The binder covers a patch of the target made of a short strand, a helix lying alongside it, and part of a second helix nearby. The patch mixes hydrophobic and charged side chains with exposed backbone. The target is an immunity protein 35 domain-containing protein from an Armatimonadota bacterium, possibly a single domain of it, and the binder is a nanobody.

Target sequence: MDETSPAVVGPVFRVTVPVTEKAAYDAVAEYLAHRTQHMELVIHQKPEFGLWIYYYQSAKYLRTHDISWALAGNGPILLDVTTGEAFLTGTAEPPAHYIAAYIRSRASKNGAVLGTDTMLGK

Starting nanobody: QVQLVESGGGLVQAGDSLRVSCAGSGFTFSEMQLGWFRQAPGKEREFVASINKFDRTNYADSVRGRFTISRDNAESMMYLQMNSLKPEDTAVYYCAAGELNFVESGELTDYDYWGQGTQVTVSS

Here is the predicted structure of the unmutated complex.
Amino acid sequence: MDETSPAVVGPVFRVTVPVTEKAAYDAVAEYLAHRTQHMELVIHQKPEFGLWIYYYQSAKYLRTHDISWALAGNGPILLDVTTGEAFLTGTAEPPAHYIAAYIRSRASKNGAVLGTDTMLGK
Amino acid sequence: QVQLVESGGGLVQAGDSLRVSCAGSGFTFSEMQLGWFRQAPGKEREFVASINKFDRTNYADSVRGRFTISRDNAESMMYLQMNSLKPEDTAVYYCAAGELNFVESGELTDYDYWGQGTQVTVSS
Repeated sequence: MDETSPAVVGPVFRVTVPVTEKAAYDAVAEYLAHRTQHMELVIHQKPEFGLWIYYYQSAKYLRTHDISWALAGNGPILLDVTTGEAFLTGTAEPPAHYIAAYIRSRASKNGAVLGTDTMLGK
Repeated sequence: QVQLVESGGGLVQAGDSLRVSCAGSGFTFSEMQLGWFRQAPGKEREFVASINKFDRTNYADSVRGRFTISRDNAESMMYLQMNSLKPEDTAVYYCAAGELNFVESGELTDYDYWGQGTQVTVSS
């Protein structure tokens, strides 16, 4: 268990609920443009039960296969479609680790709200 | 088995408008980046416009403000509305589809599938 780093970082921005694919994509693209100093990107979205996961890479790397343009250490953006909140993943683990950790944290937070009353009586 | 078929080309006068269409089949149309390219005789195929799966658009400078790309995923159609046509717009227009969705697309290699083209001729 990674005790020295949070599972995800954020929220780093929020999209108005109800979230549309266009609004989410545009917000992700805008956030990443500023973060990457306007590097041209390819952004791929994968749905994951209540989340939209945005993977991204340098367009120039994908066109040329020149490693000097490859983004390294850039974990996907997680967008929670129920809240509109977007989070950064870390780079120490595969993306699946951060996705699972976020889902567990959300479930634990919901369970902690229910279990908080129980724990307070201890 | 991916197929793209253009239609709507023709002969028009300078200053006219024309809409060309692209019908797609054999793939999940809504997941694709779509684009229009054109090729005049003796010239290289050049980018005209693109629209990705999230409706983000990009245009060549020579057509910006005159041409509008759009998509209708329910009908598996893409369109190019061409206004204020000029003789230099004369070309075969090709629709294209790519599996990667670029934030801004303008390269031929961004696209995996191509139609056979429709001729647009603008007379002065």

Residues are numbered sequentially along each chain, not by an antibody scheme. All structures and changes in binding described here are computed, and none has been checked by experiment.

The starting design is the first lead, and every edit is made to the nanobody. Its CDR2 loop meets the target helix carrying Tyr25, while CDR3 lies along the strand from Leu41 to Ile43 and reaches the target's Arg63.

F54W + L100N is predicted to weaken binding. In the current lead, Phe54 in CDR2 rests against the target's Glu21, Tyr25 and Gln45, and Leu100 in CDR3 covers the target's Val42. The variant has no reliably modelled pose. Tryptophan may be too bulky, or asparagine too polar for a valine partner, but the two effects cannot be separated.

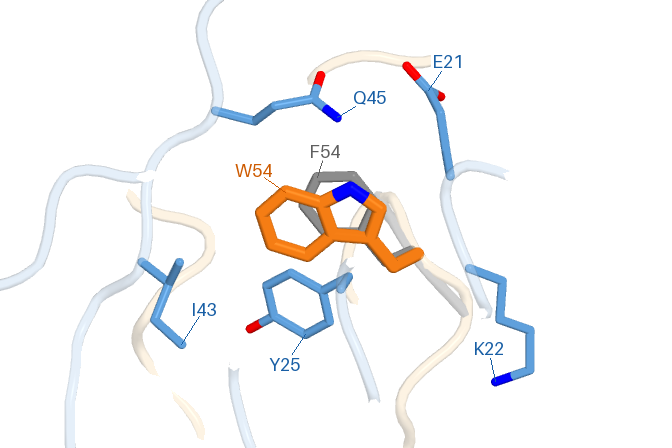
F54W overlaid on the earlier pose near target Glu21, Tyr25 and Gln45, with the old side chain gray, the new one orange and target residues blue. These views use one predicted model apiece and draw its polar contacts as dashes; a bond that most other predictions lack is treated as absent in the text.

F54Y alone is predicted to be advantageous. Tyrosine keeps the ring contacts with the target's Glu21, Tyr25 and Gln45 and adds a hydrogen bond to the Gln45 backbone. The likely lesson is that a hydroxyl can pay off when a well-seated ring already points toward a polar partner. This design becomes the current lead.

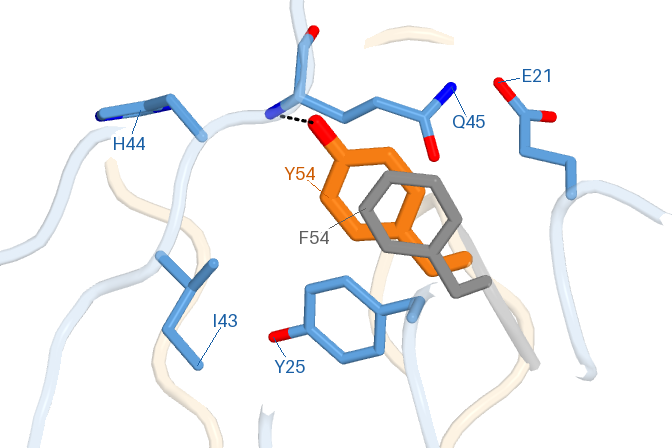
F54Y beside target Glu21, Tyr25, His44 and Gln45.

With N101Q + E107R, the nanobody is expected to be a stronger binder. Asn101 in CDR3 only grazes the target, whereas Gln101 lies against the target's His44, makes backbone-mediated hydrogen bonds with Tyr25 and His44, and pairs its main chain with that of Ile43. Arg107 keeps the contact Glu107 had with the target's Arg63, now between like charges, and forms a salt bridge with the target's Glu40. The nanobody's Glu104 also comes close to that acid. Better anchoring along the strand is a plausible source of the gain, though neither edit is tested alone. Both are carried forward.

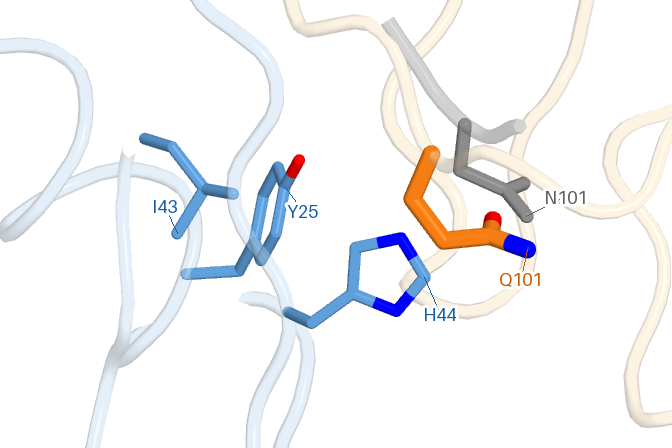
N101Q with target Tyr25, Ile43 and His44.

R56Y + E104N is predicted to be very damaging. Arg56 in CDR2 lies against the target's Tyr25 and forms a salt bridge with Asp26, which tyrosine cannot reproduce. Removing the charge of Glu104 might ease repulsion from the target's Glu40, but no dependable pose emerges to show this. The lead is unchanged.

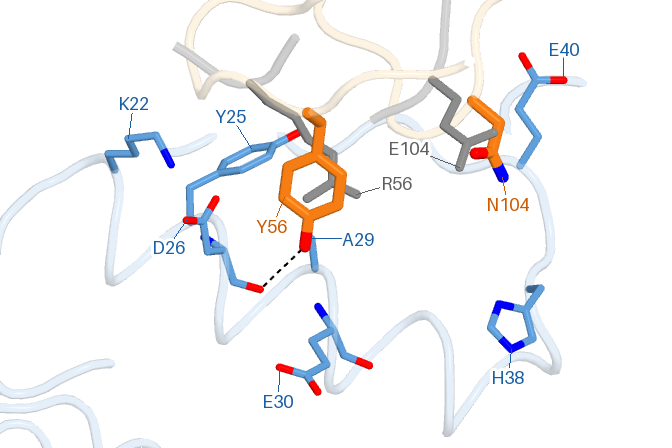
R56Y and E104N with target Tyr25, Asp26 and Glu40.

D55L + S105G is predicted to strengthen binding. Leu55 in CDR2 keeps the backbone hydrogen bond and packing that Asp55 had with the target's Lys22, and may suit the hydrocarbon stem of that lysine. Ser105 in CDR3 has no lasting contact, and Gly105 just brushes the target's Glu40. Elsewhere, Glu104 settles against Glu40 and Gln101 loses its bond to Tyr25. These shifts do not clearly explain the gain. The pair joins the lead.

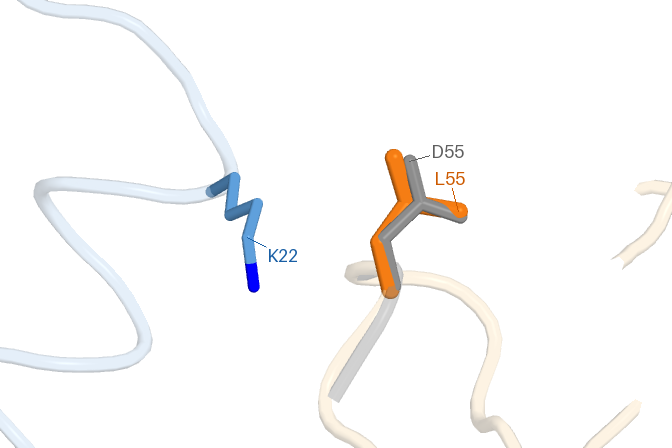
D55L next to target Lys22.

Y54E + R107H is expected to give a much weaker binder. The nanobody's Tyr54 now contacts the target's Tyr25, His44 and Gln45, and glutamate would replace that broad ring with a negative charge near Glu21. Arg107, whose salt bridge to Glu40 is already absent in the current lead, still leans on the target's Arg63. The variant cannot be placed with confidence, so loss of the ring is a suspected cause only. Neither edit is kept.

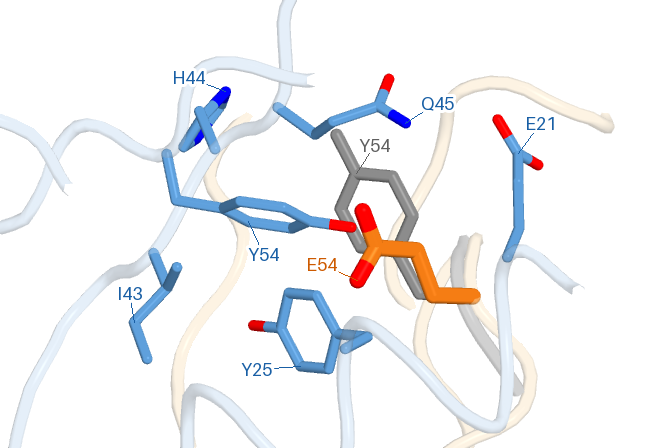
Y54E overlaid on the earlier pose, with target Glu21, Tyr25, His44 and Gln45.

For G105P + R107E, the predicted effect is advantageous. Position 107 returns to glutamate, staying against the target's Arg63 without the repulsion between positive charges. Pro105 only skims Arg63, but proline restricts the backbone and may steady the loop. Gln101 regains its bond to the target's Tyr25, and Glu104 no longer presses against Glu40. Either edit could be responsible, and both pass into the lead. The reversal shows why an edit accepted as half of a pair is worth revisiting.

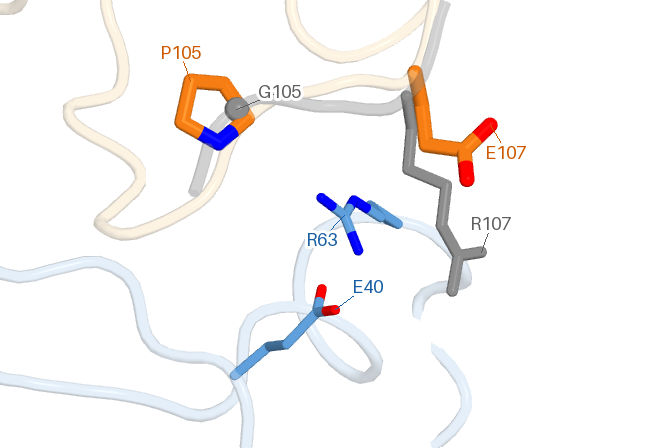
R107E and G105P near target Glu40 and Arg63.

L55E + R56I is predicted to weaken binding sharply, and is dropped. Glutamate could in principle pair with the target's Lys22, which Leu55 contacts. Isoleucine, however, cannot form the salt bridge from Arg56 to the target's Asp26, and together the edits make this stretch more negative beside an acidic residue. With no trustworthy pose, that explanation remains an inference.

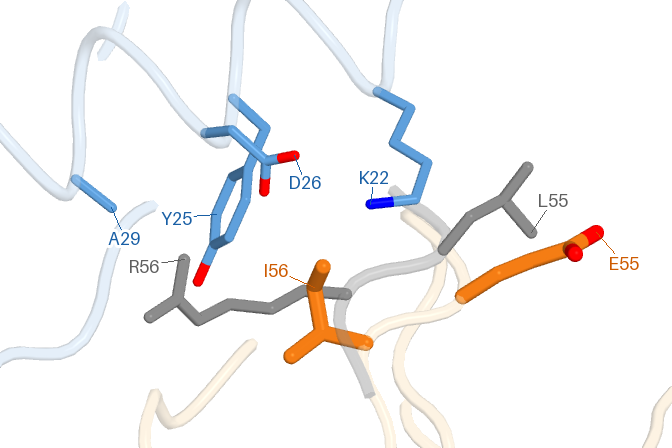
R56I and L55E with target Lys22, Tyr25 and Asp26.

A much weaker binder is also expected from F102N + D110E. Phe102 in CDR3 spans the target's Val42, Ala59 and Arg63, a largely nonpolar surface that a small amide would cover poorly. Asp110 forms a salt bridge with Arg63, and glutamate keeps the charge but changes its reach. The modelled placement is too uncertain to show which matters more, and the lead stands.

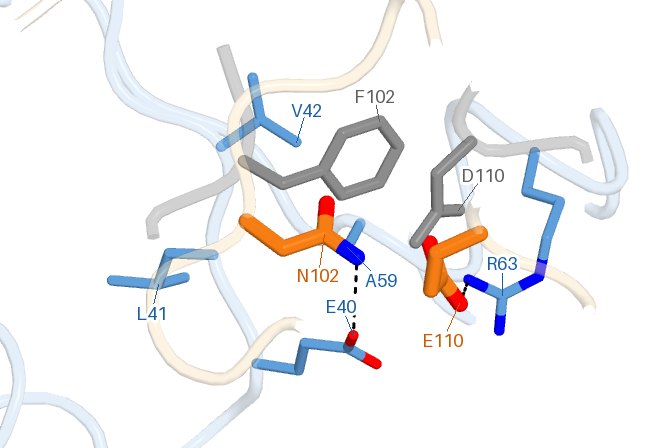
F102N and D110E with target Val42, Ala59 and Arg63.

V103L is predicted to be severely damaging, although it adds only one carbon. Val103 in CDR3 fits against the target's Ala29, Leu41 and Ile43 and hydrogen bonds main chain to main chain with Leu41. Leucine retains all this and also reaches Tyr25, while Glu104 gains backbone hydrogen bonds with the target's Glu40 and Arg63. But Gln101 loses its bonds to Tyr25 and His44. The larger side chain seems to disturb the loop's seating, so new contacts need not mean a better design. Valine stays.

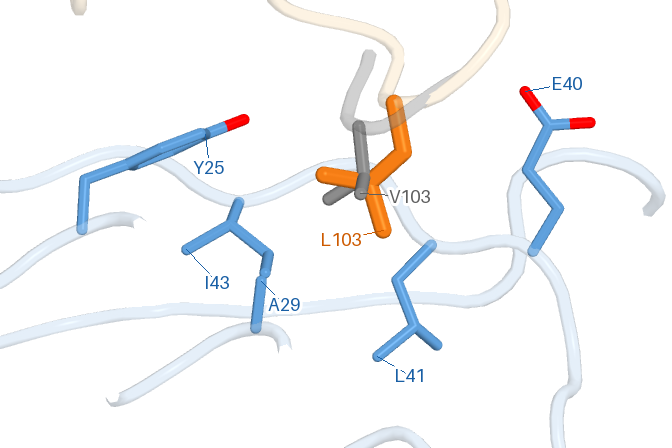
V103L among target Tyr25, Ala29, Leu41 and Ile43.

V103T, too, is predicted to weaken binding greatly. Threonine has nearly the shape of valine, with a hydroxyl in place of a methyl. It loses the hydrophobic contacts and the main-chain bond to the target's Leu41, ending up in faint contact with His44 and Gln45 in a shifted pose. Taken with the leucine result, this suggests that the site selects for both size and nonpolar character. The lead again keeps valine.

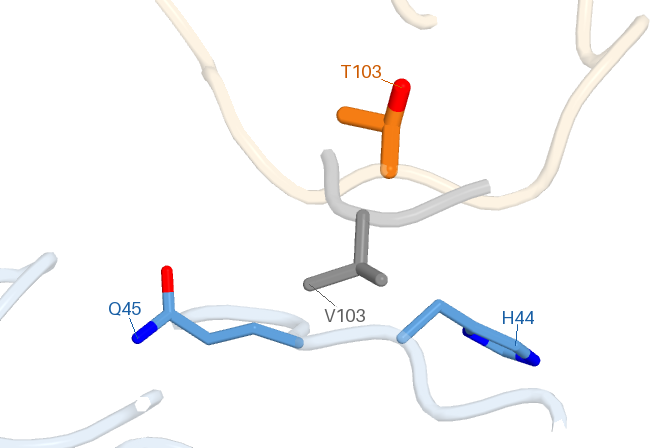
V103T near target His44 and Gln45, with the earlier binder overlaid on the new pose.

Q101N + D110Y is expected to make a far weaker binder. The edits shorten the residue that links CDR3 to the target's Tyr25, Ile43 and His44, and remove the charge that pairs with Arg63. No convincing pose results, and either loss could account for that. Both edits are discarded.

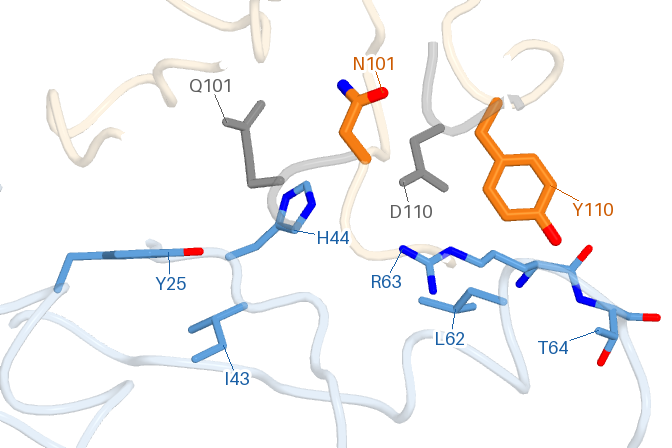
Q101N and D110Y overlaid on the earlier pose, with target Tyr25, Ile43, His44 and Arg63.

The prediction for F102M + D110Q is a large loss of binding. Methionine is hydrophobic but lacks the flat face that Phe102 presents to the target's Val42, Ala59 and Arg63. Glutamine can hydrogen bond but cannot replace the salt bridge of Asp110. The complex is not reliably modelled, so the blame stays shared and the lead is retained.

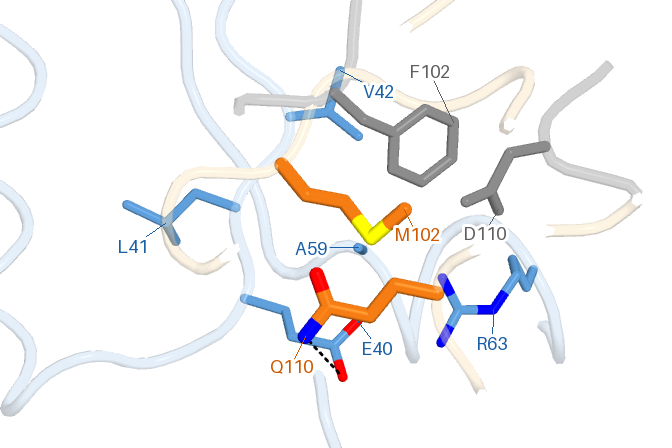
F102M and D110Q beside target Val42, Ala59 and Arg63.

Q101N + E104L is predicted to be highly damaging and is not kept. Leucine removes the like-charge pairing of Glu104 with the target's Glu40, while asparagine again shortens the side chain lying on His44. No pose is well supported. Both designs that restore Asn101 fare badly, which points toward glutamine's extra length, though each carries a second edit.

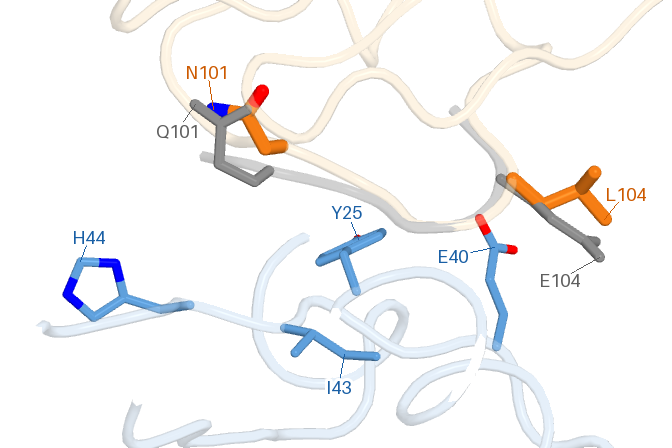
Q101N and E104L with target Tyr25, Glu40, Ile43 and His44.

F102D on its own is expected to produce a much weaker binder. Aspartate might seem a natural partner for the target's Arg63, but it gives up the ring that also covers Val42 and Ala59, and the variant finds no credible pose. This single edit suggests that nonpolar coverage matters more here than an opposite charge. Phe102 remains.

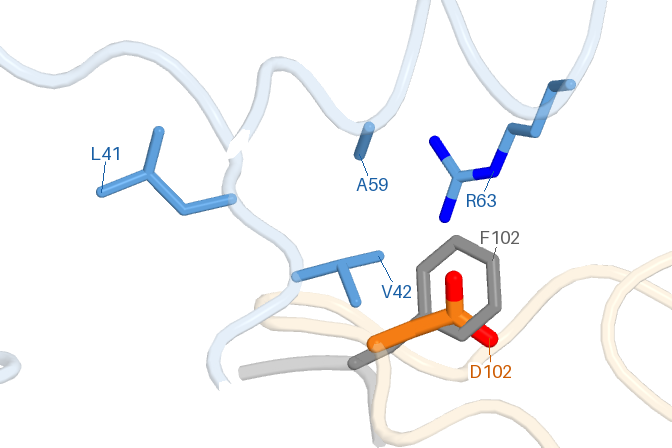
F102D overlaid on the earlier pose, with target Val42, Ala59 and Arg63.

R56K is predicted to weaken binding substantially, despite preserving the positive charge. Lysine still touches the target's Tyr25 but loses the salt bridge with Asp26. The effect extends to CDR3, where Leu100 leaves the target's Val42 and Gln101 loses its bonds to Tyr25 and His44. Arginine's reach and broad guanidinium group probably help position the whole nanobody, consistent with the poor results of the pairs containing tyrosine or isoleucine here. The lead keeps Arg56.

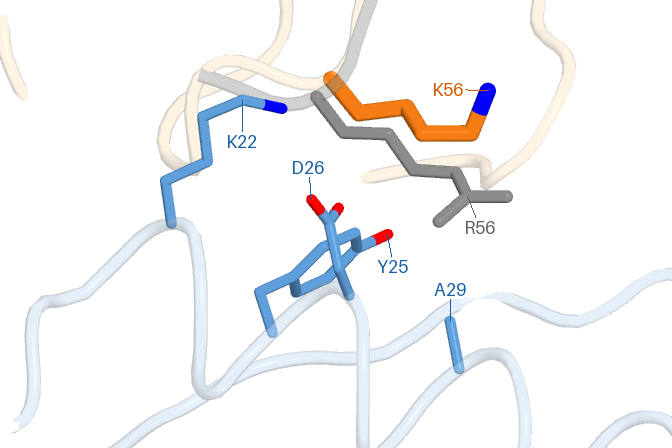
R56K with target Lys22, Tyr25 and Asp26.

The best design overall is the lead established by G105P + R107E. Relative to the start it carries F54Y + D55L + N101Q + S105P, with Glu107 restored. It is expected to be a much stronger binder than the starting nanobody, and its interface is modelled with confidence.

Final nanobody: QVQLVESGGGLVQAGDSLRVSCAGSGFTFSEMQLGWFRQAPGKEREFVASINKYLRTNYADSVRGRFTISRDNAESMMYLQMNSLKPEDTAVYYCAAGELQFVEPGELTDYDYWGQGTQVTVSS

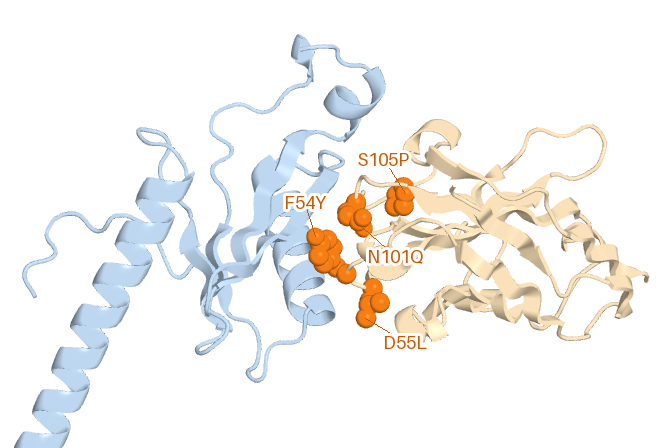
The final complex, with the target pale blue, the nanobody pale orange and side chains that differ from the start as orange spheres.

The predictions favor a binder that holds both the target's Tyr25 helix and the neighboring strand. In CDR2, that means tyrosine at 54 to pack and reach the Gln45 backbone, and arginine specifically at 56 to pair with Asp26, supported by Asn52 bonding to Tyr25. In CDR3, they favor valine at 103, small and nonpolar against Ala29, Leu41 and Ile43, and phenylalanine at 102 across Val42, Ala59 and Arg63. Support for Gln101 along the strand, Leu100 on Val42, Leu55 on Lys22, Pro105 in the loop, and acidic Glu107 and Asp110 near Arg63 comes only from paired edits. The predictions argue against trading the aromatic rings for small or charged groups, making position 103 larger or polar, and assuming that a similar side chain will do the same job.